A loop tryptophan, its broad indole ring lying against the CDR3 loop of a nanobody, marked the site on this target, a bacterial pyridoxamine 5'-phosphate oxidase N-terminal domain-containing protein. Every structure and binding effect described here was computed, not measured.

Target sequence: MTLDPQVDHRLRTEQNLWLATVRPNGTPHLVAIWFVWVAEKIYLCTGGDSVKVRNLTQNPQVSLALEDGTRPIVIEGLARPIDHPPAAVVDEFQRKYAWNIAGDDTYTQVIEIEPKRIRA

Starting nanobody: QVQLQESGGGLVQPGGSLRLSCAASGRTFSFGREGWFRQAPGKGREFVASIDISEGDTDYTDSVKGRFTISRDNAKNTMYLQMNNLKPEDTATYYCARVSVDIPPRIPKFYDHWGQGTQVTVSS

Predicted structure:
């Protein structure tokens, strides 16, 4: 599938997205978070004991949205925790946020999100 | 505009206790992270503790674990740091800080709002 170049550009450059996960009781959880777009996947790095990680571990279905609702980008996908992010993901967090995720002792859980649908 | 104001600092003997408060004015915050950092004379700012506003997850630097407790009263939009068993090395200006996005908790440059600081002095 060929992604619109403007959508690809916004995913590479915009700072924040909203992440929706589902709690065990079926209610939604929503948080703003940093992300990178690498090889047509979304990557997050966050605390391994957080509510969002517990939620997506039990139910991998997530929804994501960029901030500007007048120019929406919405992604539906499947999330999974990973132990060893690709070097390109580490490099992109460094480029985008000046954040070396490989050296962070506190935020140690990388989440890989495979998009199923991107709506723009 | 978000404004943060620390209070509760002072002079205390070793082994004593203080409770710092960080009141946020302007908007009520339901998301993000708040933290305490401290700065001794001639040193950089160092991480002390942080709390996630919505999820309540806490993080502490090793030297304060078991002695300091961070908490938040969401209704009052106020963060607290209970400091027990204070030691001379805890002497510093304590700053509260805040950010609206889920960021790594120990890195001061990722916080975008800072208070003016409150002095804690533990005399030996």
């Amino acid at each position: 599938m060929t992604l619109d170049p403007q959508v690809d550009h916004r995913l590479r450059t915009e700072q924040n997205l909203w992440l929706a996960t589902v709690r065990p009781n079926g209610t939604p959880h929503l948080v703003a978070i940093w992300f990178v777009w690498v090889a047509e996947k979304i990557y997050l790095c966050t605390g391994g004991d957080s509510v969002k990680v517990r939620n997506l571990t039990q139910n991998p279905q997530v929804s994501l949205a960029l901030e500007d609702g007048t120019r929406p980008i919405v992604i539906e996908g499947l999330a999974r925790p990973i132990d060893h992010p690709p070097a390109a993901v580490v490099d992109e967090f460094q480029r985008k946020y000046a954040w070396n995720i490989a050296g962070d002792d506190t935020y140690t859980q990388v989440i890989e999100i495979e998009p199923k649908r991107i709506r723009a | 505009q978000v404004q943060l104001q620390e209070s509760g600092g002072g002079l205390v003997q070793p082994g004593g206790s203080l409770r710092l408060s960080c009141a946020a004015s302007g908007r009520t915050f339901s998301f993000g992270r708040e933290g305490w950092f401290r700065q001794a004379p001639g040193k950089g700012r160092e991480f002390v503790a942080s709390i996630d506003i919505s999820e309540g997850d806490t993080d502490y630097t090793d030297s304060v674990k078991g002695r300091f407790t961070i908490s938040r009263d969401n209704a009052k939009n106020t963060m607290y740091l209970q400091m027990n068993n204070l030691k001379p090395e805890d002497t510093a200006t304590y700053y509260c800080a805040r950010v609206s996005v889920d960021i790594p908790p120990r890195i001061p440059k990722f916080y975008d709002h800072w208070g003016q600081g409150t002095q804690v002095t533990v005399s030996s």

Numbering is sequential along each chain, not by an antibody scheme, and residues are the nanobody's unless labelled as the target's. Each candidate was built on and compared with the current lead, initially the starting nanobody.

The first candidate had methionine in place of Ile103 and serine in place of Arg106, both in CDR3. Ile103 had rested against target Trp34 and made a backbone hydrogen bond to target Tyr107, while Arg106 had hydrogen-bonded to target Thr106. The pair was predicted to destabilize the complex. No reliable binding pose emerged, and neither substitution could be blamed alone.

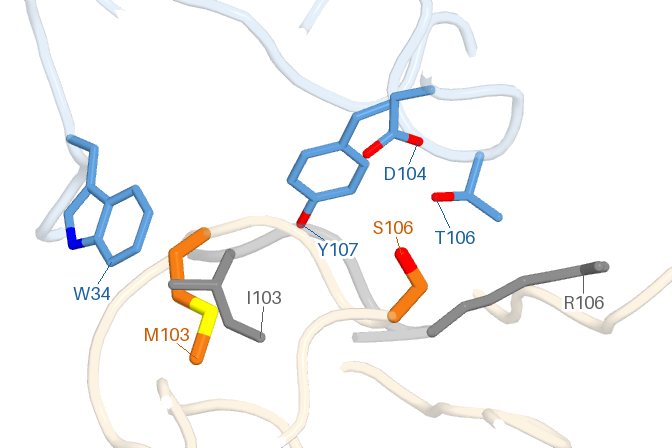
Methionine in place of Ile103 and serine in place of Arg106 near target Trp34, Thr106 and Tyr107, with old side chains gray, new ones orange and target residues blue. Throughout, dashed lines are the polar contacts of just the one model drawn; the discussion ignores those that don't recur across predictions.

Next came glycine in place of Asp102. This CDR3 aspartate had formed a salt bridge with target Lys52, hydrogen-bonded to target Thr46 and Tyr107, and paired backbones with target Ala32. Its removal was predicted to destabilize the complex, leaving the nanobody's position uncertain. Glycine probably cost both the carboxylate's polar network and some loop rigidity.

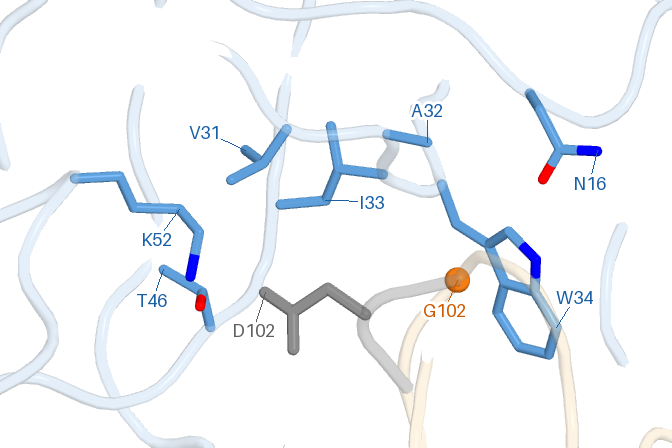
Glycine in place of Asp102, with target Ala32, Thr46 and Lys52.

Glutamate in place of Ser54 was paired with arginine in place of Lys109. The CDR2 serine had lacked a steady partner, and the CDR3 lysine had hydrogen-bonded to the backbone of target Ala98. Predicted to stabilize the complex, this candidate became the current lead. Glu54 formed a salt bridge with target Arg23, Arg109 kept the backbone bond, and Arg106 settled against target Thr106. The added charge pair may have helped, though its effect was not isolated.

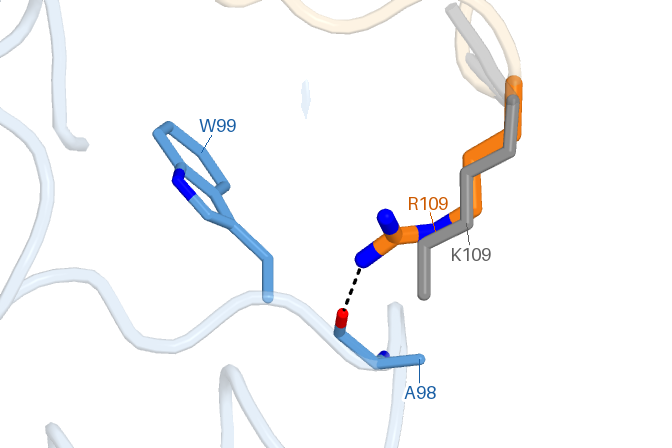
Arginine in place of Lys109, beside target Ala98 and Trp99.

Another candidate put asparagine in place of Glu54, the partner of target Arg23, and threonine in place of Ile103, which lay against target Trp34. Predicted stability was about the same, so the current lead stayed. The salt bridge vanished, but Thr103 kept isoleucine's contacts, and hydrogen bonds appeared from Arg33 to target Tyr107 and from Arg109 to the backbone of target Tyr97. Gains and losses may have cancelled.

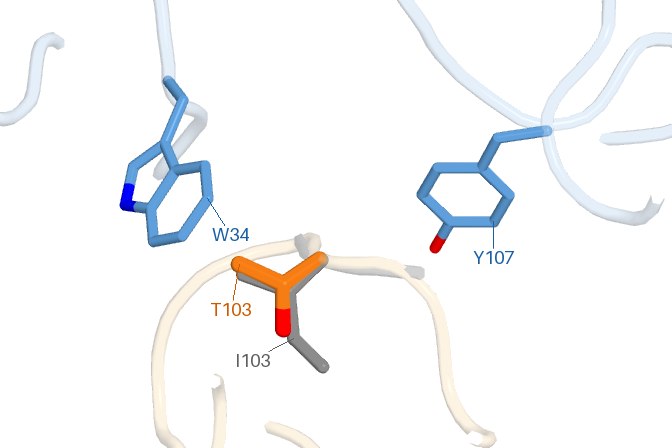
Threonine in place of Ile103, with target Trp34 and Tyr107.

Isoleucine in place of Arg109 changed the side chain that reached the backbone of target Ala98. It was predicted to destabilize the complex, and no dependable pose was found. Lysine and arginine are long, flexible hydrogen-bond donors, a role that a branched hydrocarbon presumably could not fill.

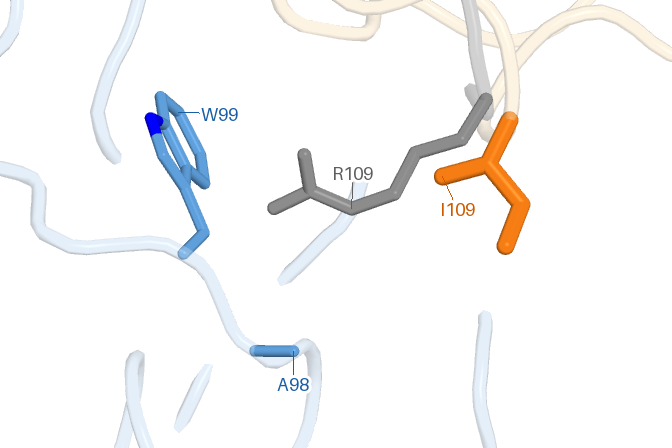
Isoleucine in place of Arg109, near target Ala98 and Trp99.

Isoleucine in place of Arg33, valine in place of Asp102 and methionine in place of Phe110 came together. Arg33 in CDR1 had grazed target Tyr107, Asp102 had held its polar network, and Phe110 in CDR3 had leaned on target Trp34 and Trp99. The set was predicted to destabilize the complex greatly. The nanobody could not be placed with confidence, and the lost carboxylate was a likely contributor.

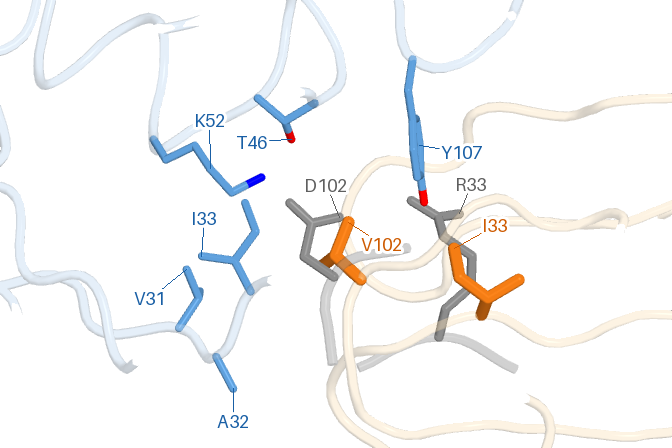
Valine in place of Asp102 and isoleucine in place of Arg33, with target Thr46, Lys52 and Tyr107.

Within CDR3, a candidate combined isoleucine in place of Ser100, serine in place of Asp102 and tyrosine in place of Phe110. On the target, Ser100 had brushed Ala32, Asp102 had paired with Lys52, and Phe110 had met Trp34 and Trp99. The prediction was a destabilized complex with no settled pose. Serine can hydrogen-bond but lacks aspartate's charge, which may explain part of the loss.

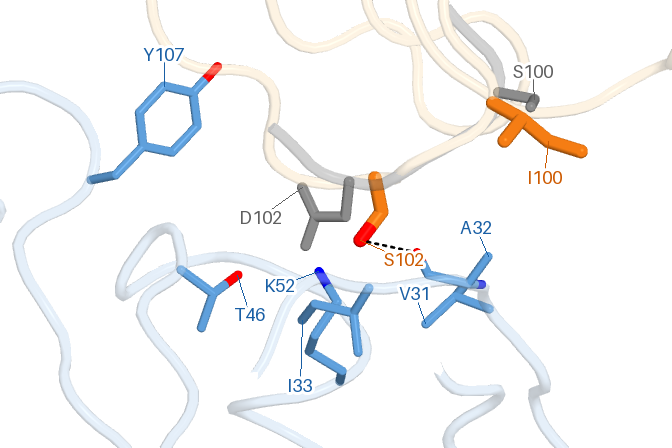
Serine in place of Asp102 and isoleucine in place of Ser100, with target Ala32, Thr46 and Lys52.

Tryptophan in place of Asp102 was tried with tyrosine in place of Arg106. The aspartate had sat among target Thr46, Lys52 and Tyr107, and the arginine against target Thr106. Severe destabilization was predicted, without a trustworthy pose. A bulky indole seemed ill suited to that polar pocket, although the tyrosine may also have mattered.

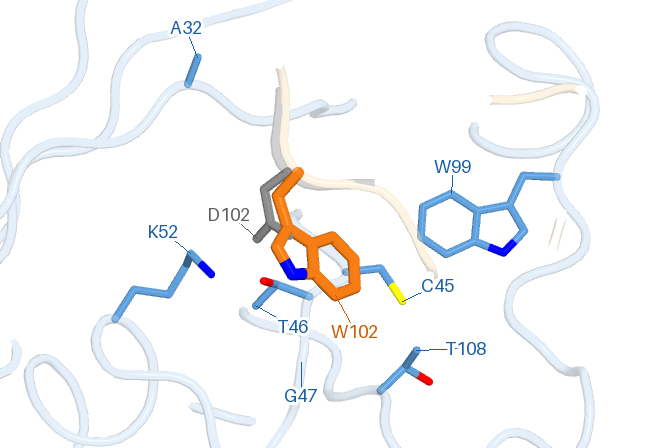
Tryptophan in place of Asp102, with target Ala32, Thr46 and Lys52.

The next candidate carried leucine in place of Phe31, glycine in place of Val101 and glutamate in place of Pro104. Phe31 in CDR1 had touched target Trp18. In CDR3, Val101 had nestled among target Asn16, Ala32, Ile33 and Trp34, and Pro104 against target Trp99 and Tyr107. These substitutions were predicted to destabilize the complex sharply. No clear pose remained, plausibly because nonpolar packing and loop stiffness were lost together.

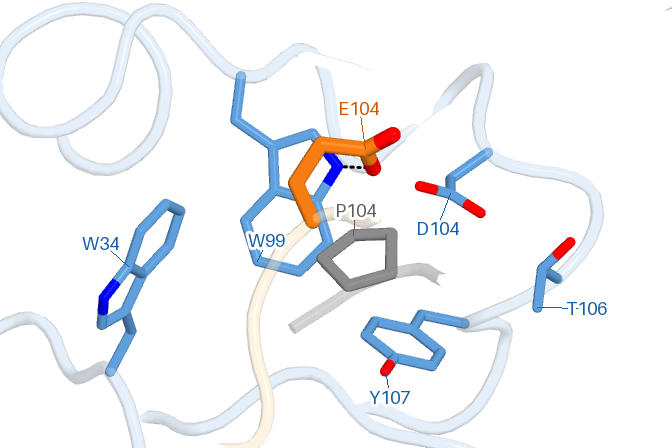
Glutamate in place of Pro104, near target Trp34, Trp99 and Tyr107.

Asparagine in place of Asp59 neutralized a CDR2 residue that only skimmed target Thr106. The substitution was predicted to stabilize the complex and was carried forward. Asn59 touched just as lightly, while Glu54 gained a hydrogen bond to target His29. The direct contact explained little, but less negative charge near the target's Asp104 and Asp105 loop may have helped.

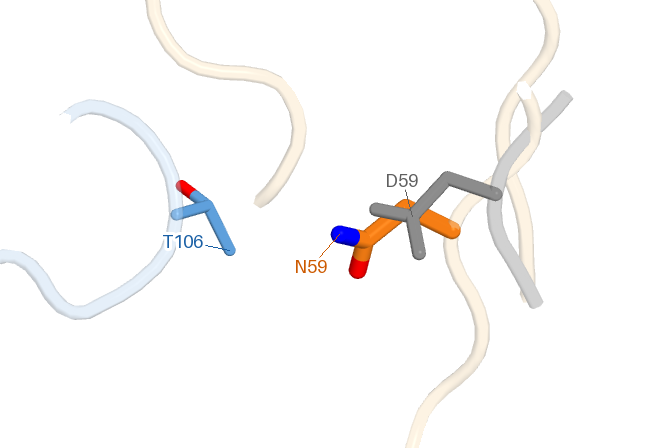
Asparagine in place of Asp59, beside target Thr106.

Aspartate in place of Glu54, aspartate in place of Val101 and asparagine in place of Pro105 followed. Glu54 had bonded to target His29, Val101 had fitted against target Ile33 and its neighbours, and Pro105 had lain on target Thr106 and Tyr107. The combination was predicted to destabilize the complex badly, and its geometry was unresolved. Burying a charge at valine's site was one plausible cost.

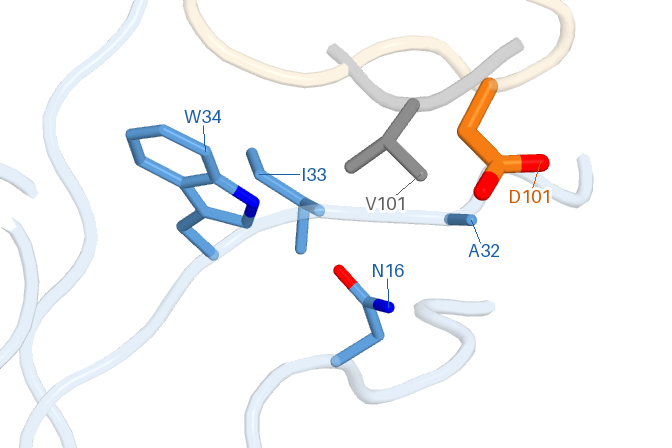
Aspartate in place of Val101, with target Asn16, Ala32, Ile33 and Trp34.

CDR3 then received methionine in place of Ile103, lysine in place of Arg106 and glycine in place of Phe110. Ile103 had contacted target Trp34 and Tyr107, Arg106 target Thr106, and Phe110 target Trp34 and Trp99. Together the substitutions were predicted to stabilize the complex, and all entered the current lead.

Met103 kept isoleucine's contacts, Lys106 formed a salt bridge with target Asp105, and Gly110 hardly reached target Trp34. That tryptophan gained a backbone pairing with Asp102 and contact with Pro104 but lost Val101, while the bonds from Glu54 to target His29 and Arg109 to target Ala98 disappeared. The loop seemed to have reseated. Methionine had also been in the first candidate, so the accompanying changes probably mattered.

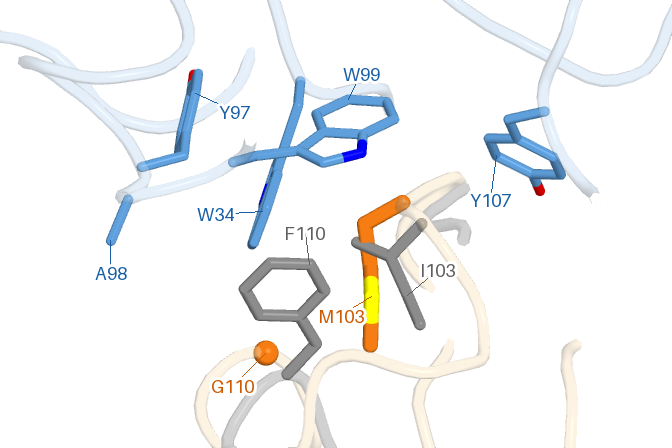
Methionine in place of Ile103 and glycine in place of Phe110, with target Trp34, Trp99 and Tyr107.

Isoleucine in place of Gly110 added a side chain where contact with target Trp34 had been faint. This alone was predicted to destabilize the complex greatly, leaving no credible pose. Since phenylalanine had fitted earlier, size was an incomplete explanation. The reseated loop may have needed glycine's backbone freedom or lacked room for a branch so near the main chain.

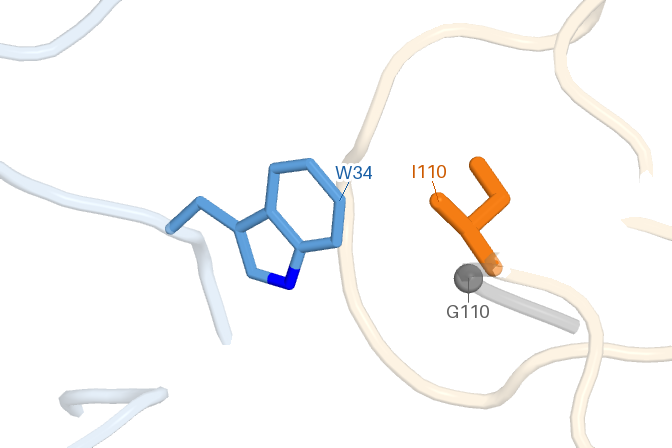
Isoleucine in place of Gly110, next to target Trp34.

Asparagine in place of Pro104 and alanine in place of Pro105 replaced rings that together lay against target Trp34, Trp99, Thr106 and Tyr107. A large destabilization was predicted. Asn104 hydrogen-bonded to target Asp104, Lys106 formed a salt bridge with it, and Ala105 made a backbone bond to target Tyr107. However, position 104 left target Trp34, Asp102 lost target Tyr107, and Arg109 lost a bond to the backbone of target Tyr97. The new polar contacts apparently could not replace the shape the prolines imposed.

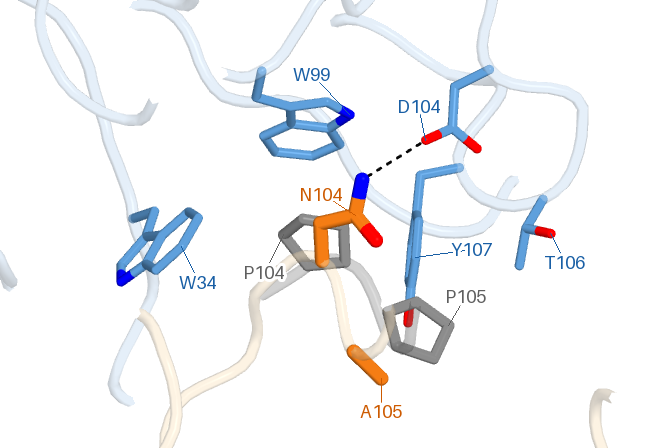
Asparagine in place of Pro104 and alanine in place of Pro105, with target Trp99, Asp104 and Tyr107.

In CDR2, aspartate in place of Glu55 shortened a side chain resting on target Val51, and aspartate in place of Asn59 restored the charge near target Thr106. This candidate was predicted to destabilize the complex. Asp55 had no steady contact, and Asp59 remained peripheral. Both the shorter reach and the reversal of an earlier gain may have contributed.

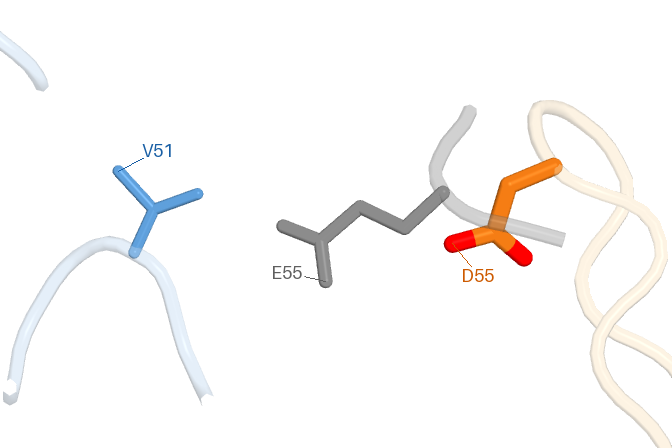
Aspartate in place of Glu55, beside target Val51.

Asparagine in place of Pro105 was then tried alone, where the ring had met target Thr106 and Tyr107. The computed effect was to destabilize the complex. Asn105 hydrogen-bonded to target Thr106 and Arg109 to the backbone of target Lys96, but proline's packing and rigidity were probably worth more.

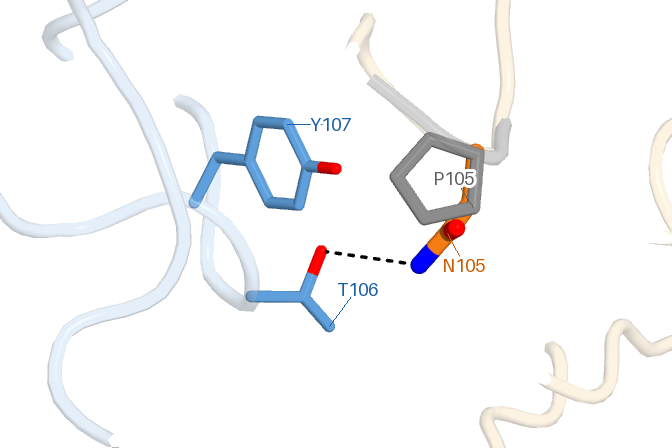
Asparagine in place of Pro105, with target Thr106 and Tyr107.

Methionine in place of Pro104 and histidine in place of Pro105 brought larger side chains to positions touching target Trp34, Trp99, Thr106 and Tyr107. They were predicted to destabilize the complex severely, and no firm pose resulted. Extra bulk seemed no substitute for a constrained backbone.

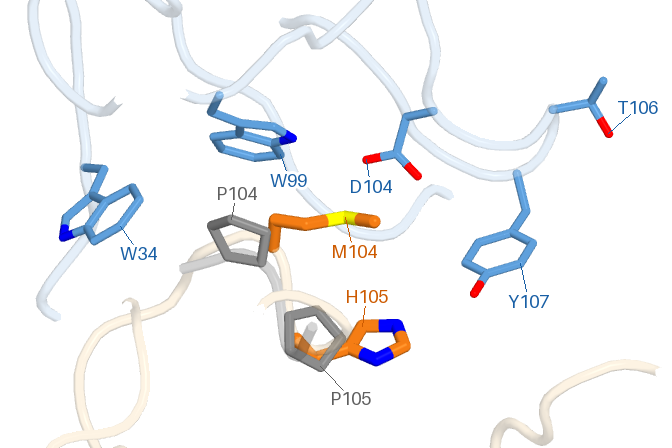
Methionine in place of Pro104 and histidine in place of Pro105, with target Trp34, Trp99 and Tyr107.

Methionine in place of Glu34 accompanied leucine in place of Ile107. The CDR1 glutamate had no steady target contact, while the CDR3 isoleucine had rested on target Trp99. The pair was predicted to stabilize the complex and was kept. Leu107 reached both target Trp34 and Trp99, Met34 found no partner, and Arg109 stopped packing against target Tyr97. Leucine's shape may have suited the tryptophans better, though an indirect effect of Met34 remained possible.

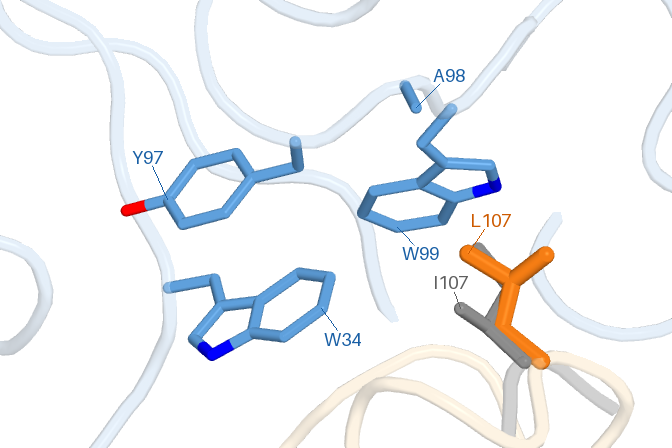
Leucine in place of Ile107, with target Trp34, Tyr97 and Trp99.

That candidate was the best overall, with a confidently modelled interface and a complex predicted to be far more stable than at the start. It carried Met34, Glu54, Asn59, Met103, Lys106, Leu107, Arg109 and Gly110.

Final nanobody: QVQLQESGGGLVQPGGSLRLSCAASGRTFSFGRMGWFRQAPGKGREFVASIDIEEGDTNYTDSVKGRFTISRDNAKNTMYLQMNNLKPEDTATYYCARVSVDMPPKLPRGYDHWGQGTQVTVSS

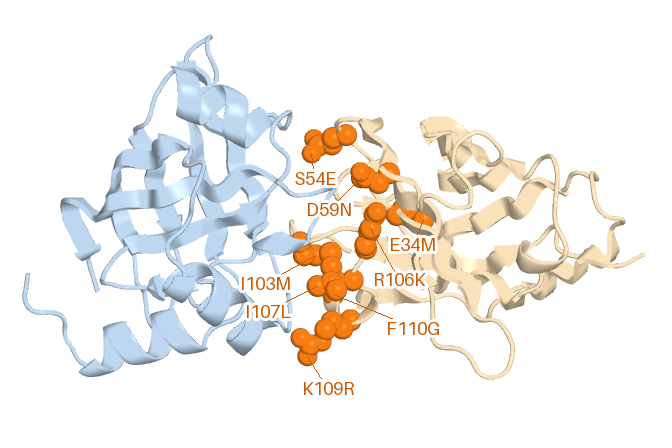
The whole final complex, with the target pale blue, the nanobody pale orange and side chains that differ from the start as orange spheres.

For this target, the predictions favored an interface carried by CDR3. At its centre was aspartate at 102, meeting target Lys52, Thr46 and Tyr107 and pairing backbones with target Ala32 and Trp34. Around it they favored nonpolar packing: valine at 101 against target Ala32 and Ile33, methionine at 103 and leucine at 107 on the target's tryptophan patch, and prolines at 104 and 105. Position 103 appeared fairly tolerant. At the edges they favored lysine at 106 near target Asp105, a long basic side chain at 109, glutamate's reach at 55 and neutral asparagine at 59.

The predictions argued against replacing Asp102, trading the prolines for extra hydrogen bonds or bulk, and putting isoleucine at 109 or in place of Gly110. Glycine and aspartate at 101 also looked best avoided, although both were seen only alongside other substitutions.